Q: What chemical problem does this site pose? The target is a bacterial SWIM zinc finger family protein, and the binder is a nanobody.

Target: MPAFTPEQIASLAPDAASLKAANGLTNPGKWPLLHASEQALWGHCQGSGKTPYQTAVELHEPAFKCTCPSRKFPCKHGLALLLLHAQRSELFTPAEAPD

Starting nanobody: QVQLVESGGGLVQPGGSLRLSCAASGFISSIKFYAWFRQAPGKEREGVSWLRVDDDGTTYVDSVKDRFTISRHNANNTVYLQMNMLKPEDTAIYYCAATNRKWFGRGERYYEYWGQGTQVTVSS

Predicted complex (target, then binder):
Amino acid sequence: MPAFTPEQIASLAPDAASLKAANGLTNPGKWPLLHASEQALWGHCQGSGKTPYQTAVELHEPAFKCTCPSRKFPCKHGLALLLLHAQRSELFTPAEAPD
Amino acid sequence: QVQLVESGGGLVQPGGSLRLSCAASGFISSIKFYAWFRQAPGKEREGVSWLRVDDDGTTYVDSVKDRFTISRHNANNTVYLQMNMLKPEDTAIYYCAATNRKWFGRGERYYEYWGQGTQVTVSS
């Protein structure tokens, strides 16, 4: 399972603002749930509303999905999952992503 | 059941512009992303721009940002790629692609529908 470098993650961002916002989401306290498998990362990110955003990354190339309303893609939450996993993989518990 | 047909390729001098068109027909109501890919001689096919249908959001690779614009015109189900400030390294066959998948993927494996391609040649 290849780890993504900071440079690779930066190149996936649609703009510098998205990358900056993603770096601001690498606080584990914002993520009530973090899971990993051989193929995917999956987590919930606490936003301003009641329901956390559900975010997933398929690691092969990668591919992204998120319930947030962002018009930018990949969104800051998907980028943050990659950053968090690269920095703190031990925080991700084994599980397959739903759906 | 989805047909994609590209047009608008041709020969252009460095610094010039071209607009590629991709006419989409068939069962297109379920498409979630449109994309443009290109394949230069001797190279693998690579994605260059993507459009999310739900909100018309766009993303580009760094090498074409500020030069290429992907857009969609709903009335005629056509996706466009406006290419400005063209360089010799932009020479390639350009392909329109589409997917029903809700996942955003940059690579060709995430796209089920493909046009036949249109040649763009940038040469003095």

A: The surface mixes greasy side chains with acidic and basic ones, so a binder must cover the former without stranding the latter. All structures and binding effects here are computed predictions, not laboratory measurements. Numbering runs sequentially along each chain, rather than by an antibody scheme.

At the start, the binder's CDR1 and CDR2 loops gather around target F73, while CDR3 lies along target A56 to K65. Every swap is in the binder, and each variant is built on and compared with the incumbent, the best design so far.

Q: Suppose R52K/G105D were present. Would the nanobody bind more poorly?

A: Yes, far more poorly, the prediction says, with no reliable binding pose. In CDR2, R52 hydrogen-bonds to the backbone of target S70 and R71 and rests against F73. In CDR3, G105 grazes target P62 and A63. Lysine offers fewer hydrogen-bond donors, and aspartate brings negative charge near an acidic stretch, but their effects can't be separated.

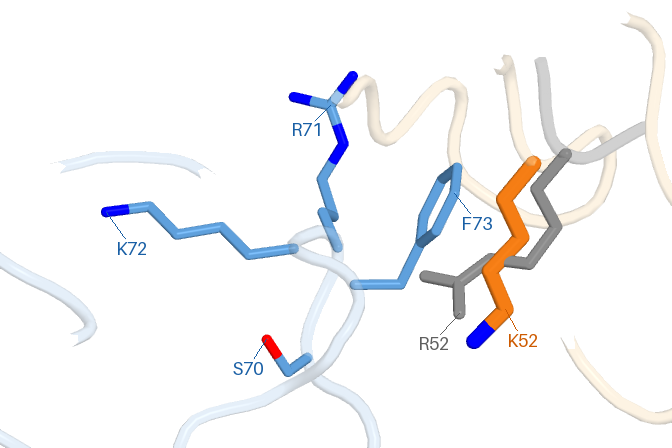
R52K near target S70, R71 and F73, with the old side chain gray, the new one orange and target residues blue. The close-ups each come from a single predicted structure, whose polar contacts are dashed; the discussion ignores those that don't recur across predictions.

Q: Is F33L/R109G an improvement over the incumbent?

A: No, it is predicted to be a large step backward, without a dependable pose. F33 in CDR1 lies against target F73, and R109 in CDR3 against target H60. Losing the aromatic ring or making the loop more flexible could be responsible.

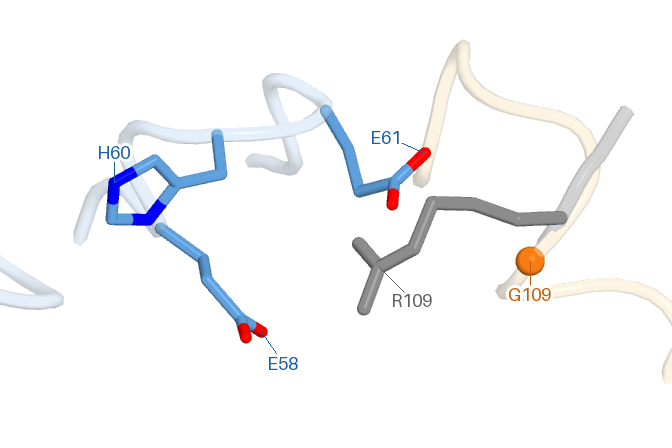
R109G beside target E58, H60 and E61.

Q: Does F104K/R106H lose affinity?

A: Yes, predicted affinity falls sharply, and no convincing complex forms. In CDR3, F104 pairs its backbone with target F64 and sets its ring against F73 and P74, while R106 touches target L12. Lysine seems ill suited to that nonpolar spot, though histidine may contribute.

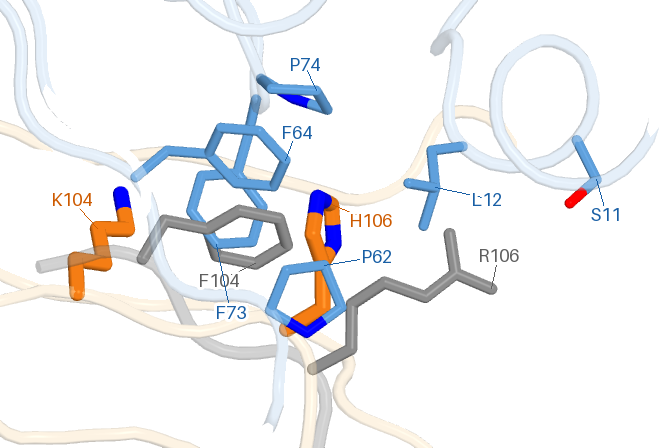
F104K/R106H among target L12, F64, F73 and P74.

Q: Were the binder to carry R52S, how would it fare?

A: Likely far worse, with no trustworthy pose. Serine is presumably too short to replace arginine's hydrogen bonds to the target backbone or its cover over target F73.

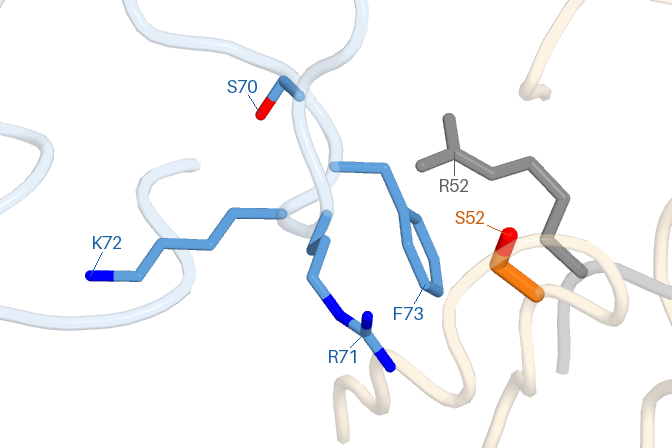
R52S beside target S70, R71 and F73.

Q: Would G105S/Y110R tighten or loosen the grip?

A: Tighten it, by prediction, and this becomes the incumbent. S105 settles against target A63, which glycine only grazed. Y110 in CDR3 hydrogen-bonded to target E58 and touched E58, E61 and A63; arginine instead forms a salt bridge with E58. Binder R109 leaves target H60. Positive charge plausibly suits this acidic patch, but either swap could supply the gain.

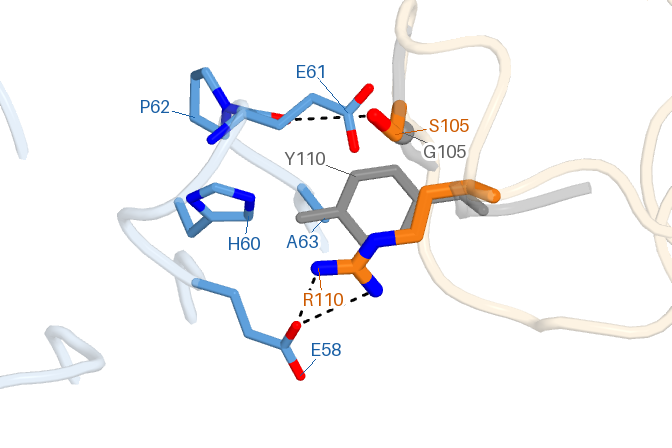
G105S/Y110R near target E58, E61 and A63.

Q: Suppose R52V/G57S were present. Would binding be poorer?

A: Yes, much poorer in the model, which finds no secure pose. Valine cannot reproduce R52's side-chain hydrogen bond to target S70. G57, also in CDR2, only brushes target R71 and F73. Given R52S, losing arginine may be explanation enough, leaving serine's effect unknown.

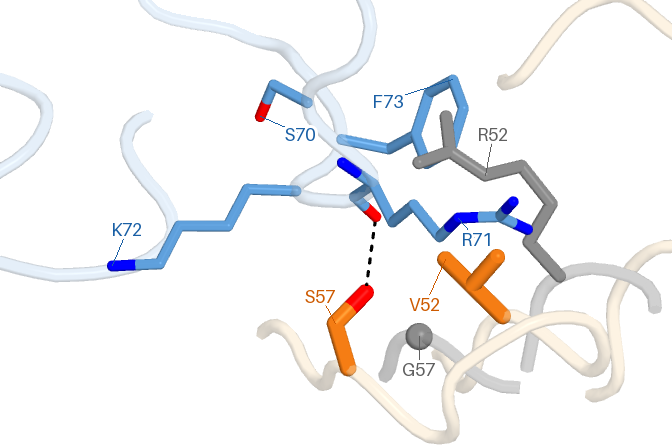
R52V/G57S beside target S70, R71 and F73.

Q: Is F104L an improvement?

A: No, the computed result is a major setback, with no credible pose. Leucine is still hydrophobic, so greasiness alone seems insufficient. The flat ring may fit target F73 and P74 in a way that supports the backbone bond to F64.

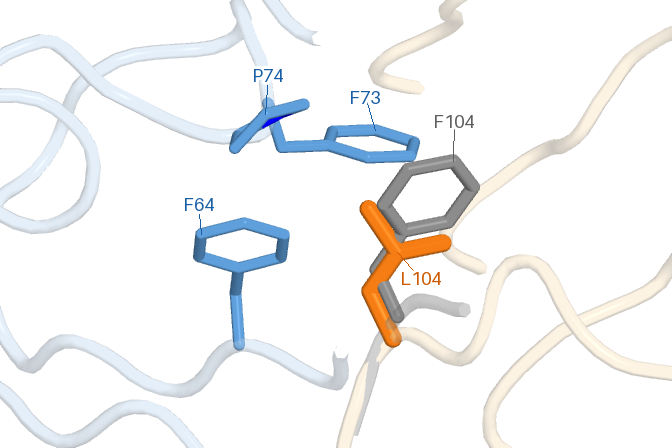
F104L among target F64, F73 and P74.

Q: Does G57A lose affinity?

A: No, it gains predicted affinity and takes over as incumbent. Where glycine hardly reached target R71 and F73, alanine rests on both. Its methyl group probably fills a small gap and may also steady the loop.

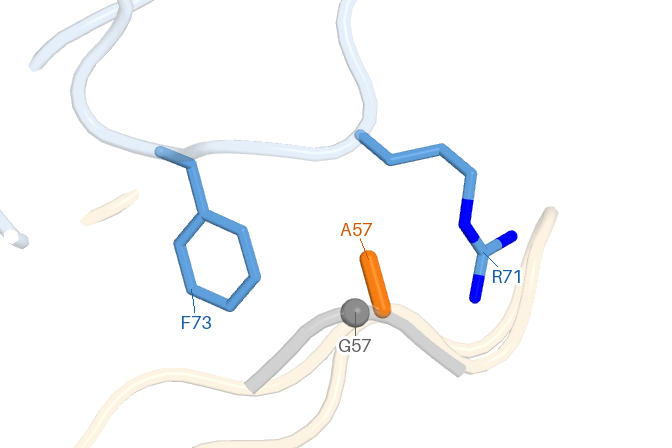
G57A beside target R71 and F73.

Q: Were the binder to carry W103F/S105G, how would it fare?

A: Likely on par, so the incumbent stays. W103 in CDR3 spans target A56, V57, E58, A63, F64 and K65; phenylalanine keeps all but V57. Glycine gives up serine's hydrogen bonds to the backbone of target E61 and P62, while binder R110 gains contact with A63. The losses may be minor or offset.

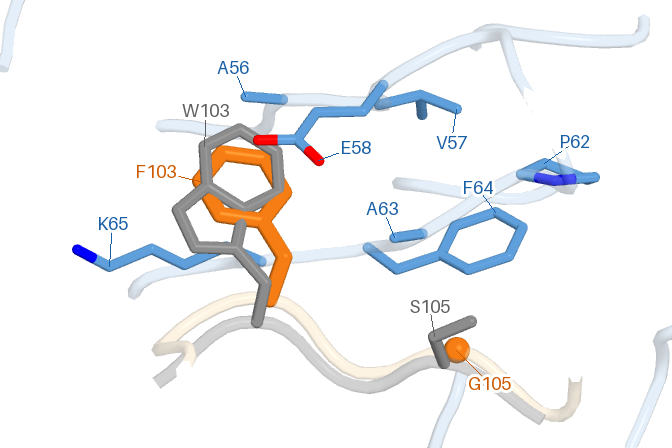
W103F/S105G along target A56 to E58 and P62 to K65.

Q: Would K32H/R106L tighten or loosen the grip?

A: The prediction is tighter, making this the incumbent. Position 32 in CDR1 has no lasting target contact either way. R106 touched target L12 and hydrogen-bonded to the S11 backbone; leucine nestles among L12, P62 and F64 and pairs its backbone with P62.

Binder R101 gains a salt bridge to target E58, binder F104 reaches target F64, and binder D55 leans on target R71, although binder S105 loosens its hold. Leucine's fit to a nonpolar patch is the plausible cause, but K32H could act indirectly.

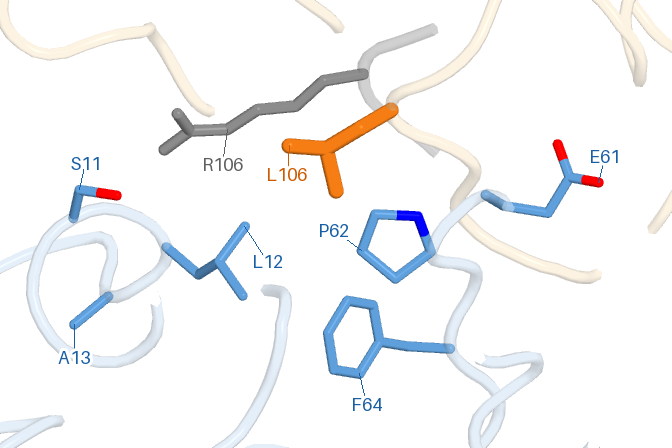
R106L among target S11, L12, P62 and F64.

Q: Suppose A57F/S105K were present. Would this be a poorer binder?

A: Yes, a far poorer one by prediction, lacking a reliable pose. A57 sits against target R71 and F73, and S105 now just skims target E61 to A63. Both replacements are much larger, so crowding at either could explain it.

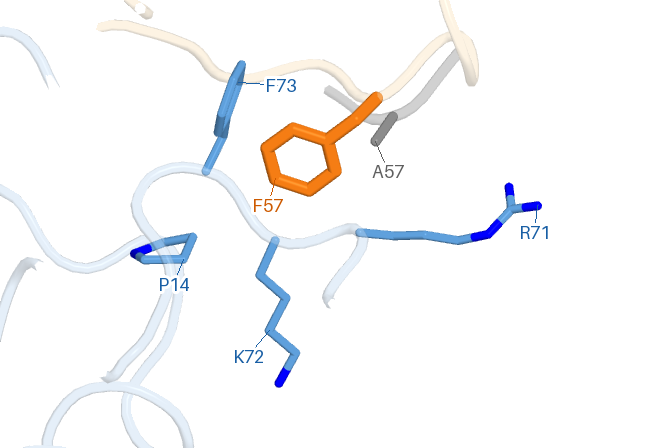
A57F near target P14, R71 and F73.

Q: Is L51E/S105G an improvement?

A: No, it is a predicted step backward. Position 51 in CDR2 scarcely meets target F73 either way, and 105 remains marginal. Binder R109 and R110 gain contacts, but binder L106 loses its backbone bond to target P62, and binder D55 and F104 lose some packing. Glutamate might disturb the nanobody's own core, or glycine might slacken CDR3.

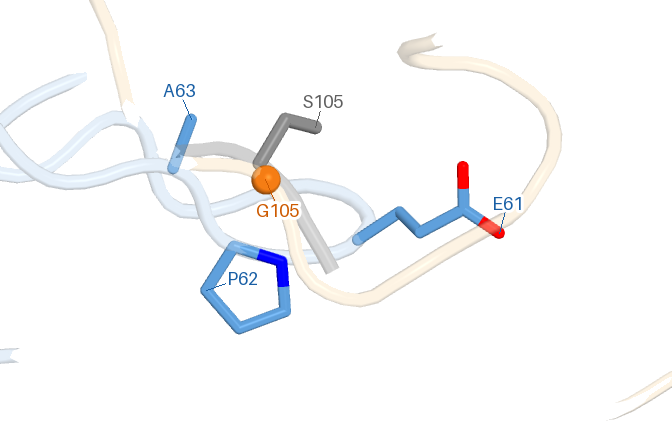
S105G beside target E61, P62 and A63.

Q: Does W103F/F104W lose affinity?

A: Yes, a great deal of predicted affinity. F103 lets go of target V57, while W104 keeps phenylalanine's contacts. Despite some new contacts elsewhere in CDR3, binder L106 loses target P62 and F64. The bulkier ring at 104 may displace it, though neither swap is isolated here.

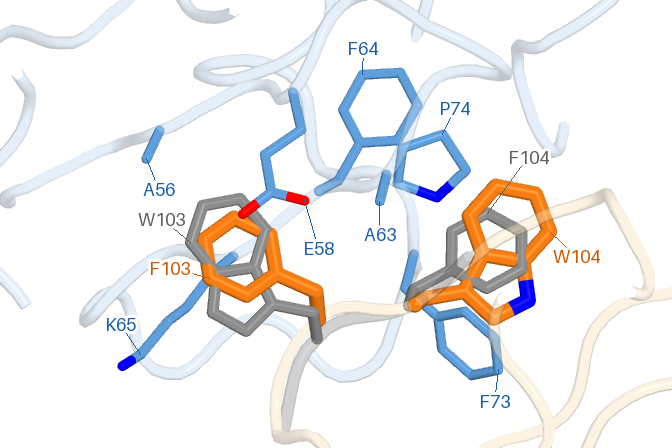
W103F/F104W near target A56, F64, F73 and P74.

Q: Were the binder to carry D56Q, how would it fare?

A: Likely about the same, and the incumbent remains. D56 in CDR2 only skims target R71, and glutamine makes no persistent contact. Binder S105 gains a hydrogen bond to target E61, without evident benefit. Position 56 seems peripheral.

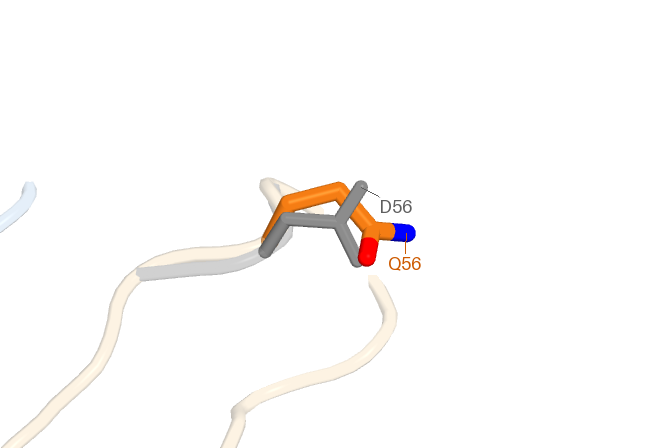
D56Q, with no target residue close enough to draw.

Q: Would T59S/S105L tighten or loosen the grip?

A: Loosen it greatly, according to the model. In CDR2, serine keeps T59's packing on target F73 and its hydrogen bond to that residue's backbone. L105 hardly engages the target, and binder L106 loses target F64. These modest changes don't explain so large a drop.

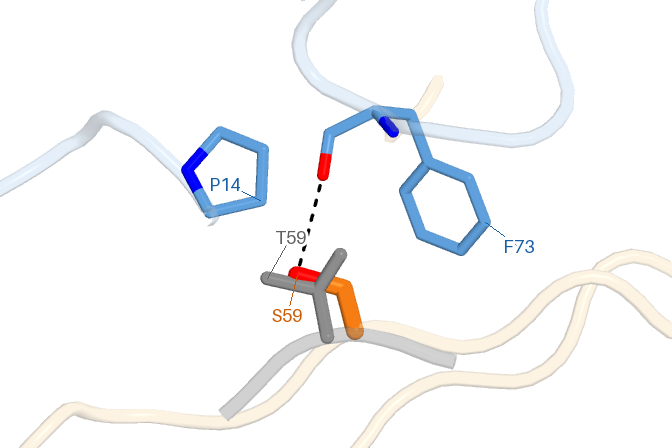
T59S near target P14 and F73.

Q: Suppose T59V were present. Would binding be poorer?

A: Yes, the predicted loss is large. Valine has threonine's shape and touches target F73 and P14, but lacks the hydroxyl that bonds to the F73 backbone. Binder S105 gains contacts, while binder R101 loses its salt bridge and binder D55 and F104 lose packing. The hydroxyl probably helps position the whole interface.

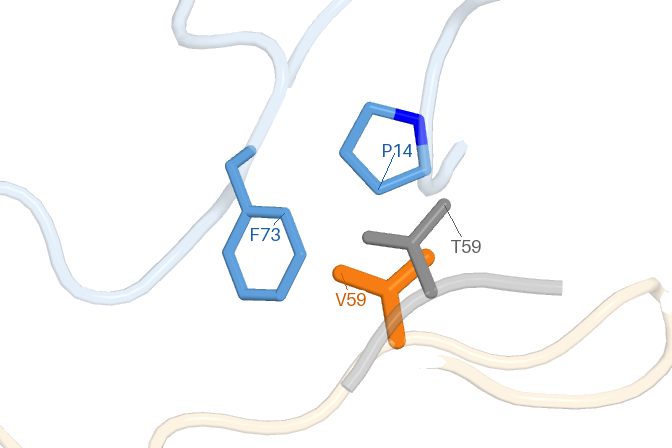
T59V near target P14 and F73.

Q: Is W103F alone an improvement?

A: No, it is expected to be a step backward. The smaller ring again misses target V57. Despite new CDR3 contacts, binder T59 loses its hydrogen bond to target F73, and binder F104 slips off target F64. Tryptophan's breadth seems useful in this incumbent, though phenylalanine was tolerated earlier alongside S105G.

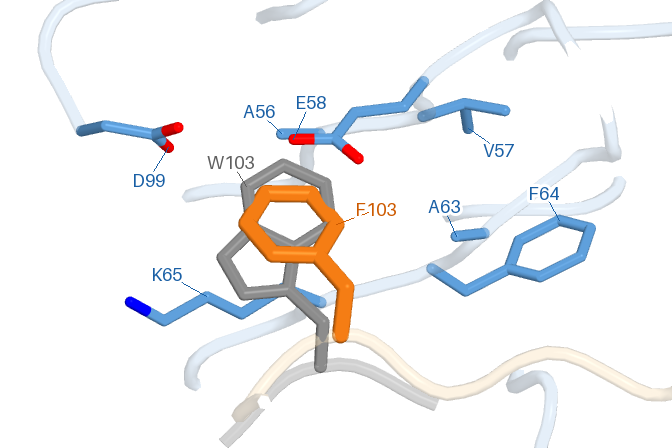
W103F near target A56, V57, E58 and F64.

Q: Does R52K/L106F lose affinity?

A: Yes, predicted affinity declines. Lysine preserves arginine's contacts with target S70 and F73, so it can serve in this pose. F106 keeps target L12 and reaches P74 but abandons P62 and F64. Binder T59's hydrogen bond and R101's salt bridge also go. A poorly fitting ring is plausible, though lysine may share the cost.

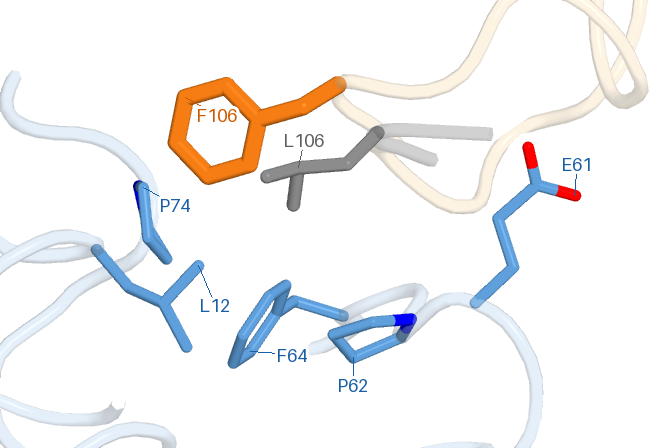
L106F among target L12, P62, F64 and P74.

Q: Were the binder to carry A57I, how would it fare?

A: Likely far worse. Isoleucine still touches target R71 and F73, but nearby binder D55 loses its backbone hydrogen bond, packing and salt bridge with R71. The branched side chain probably pries apart a junction that accommodates a methyl group.

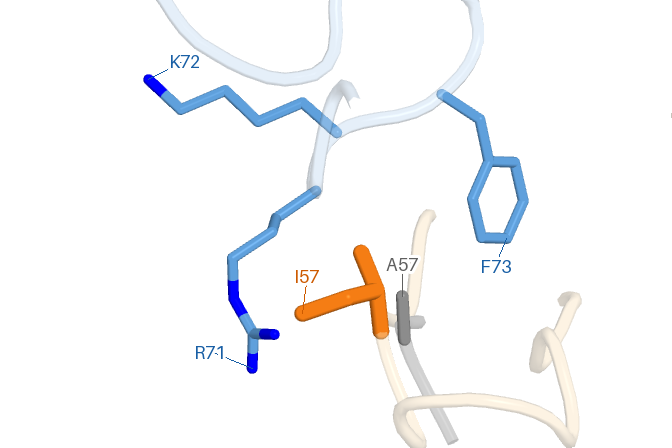
A57I beside target R71, K72 and F73.

Q: Which design is best overall?

A: The one carrying K32H/G57A/G105S/R106L/Y110R. It is predicted to bind far better than the start, with a confidently modelled interface.

Final nanobody: QVQLVESGGGLVQPGGSLRLSCAASGFISSIHFYAWFRQAPGKEREGVSWLRVDDDATTYVDSVKDRFTISRHNANNTVYLQMNMLKPEDTAIYYCAATNRKWFSLGERRYEYWGQGTQVTVSS

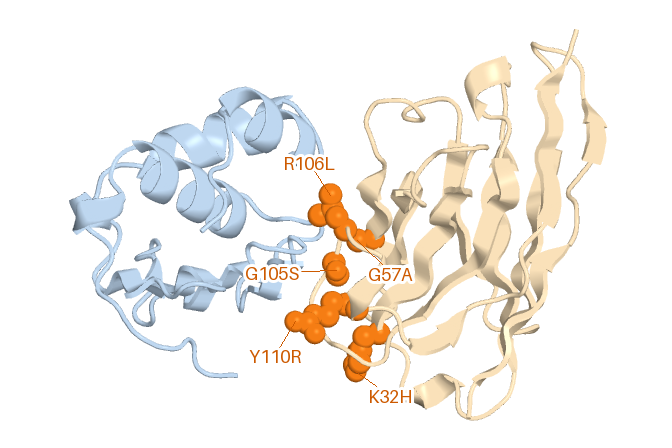
The final complex, with the target pale blue, the binder pale orange and side chains that differ from the start as orange spheres.

Q: What does this target want from a binder?

A: The predictions favor enclosing target F73 with binder F33, W50, R52, A57, T59 and F104. That calls for a long, basic hydrogen-bond donor at 52, a hydroxyl at 59, phenylalanine at 104, and just a methyl group at 57, leaving binder D55 free to pair with target R71.

In CDR3, they favor broad tryptophan at 103, a small residue at 105, and leucine at 106 against target L12, P62 and F64, with backbone bonds from 104 and 106 to the target. Binder R101, R109 and R110 supply positive charge for target E58 and E61, while the binder's framework K65 hydrogen-bonds to the backbone of target A13 and P14.

They disfavor shortening 52, enlarging 57 beyond alanine, removing the hydroxyl at 59, and shrinking the rings at 103 or 104. Bulk or charge at 105 also looks risky, though that evidence comes only from paired swaps.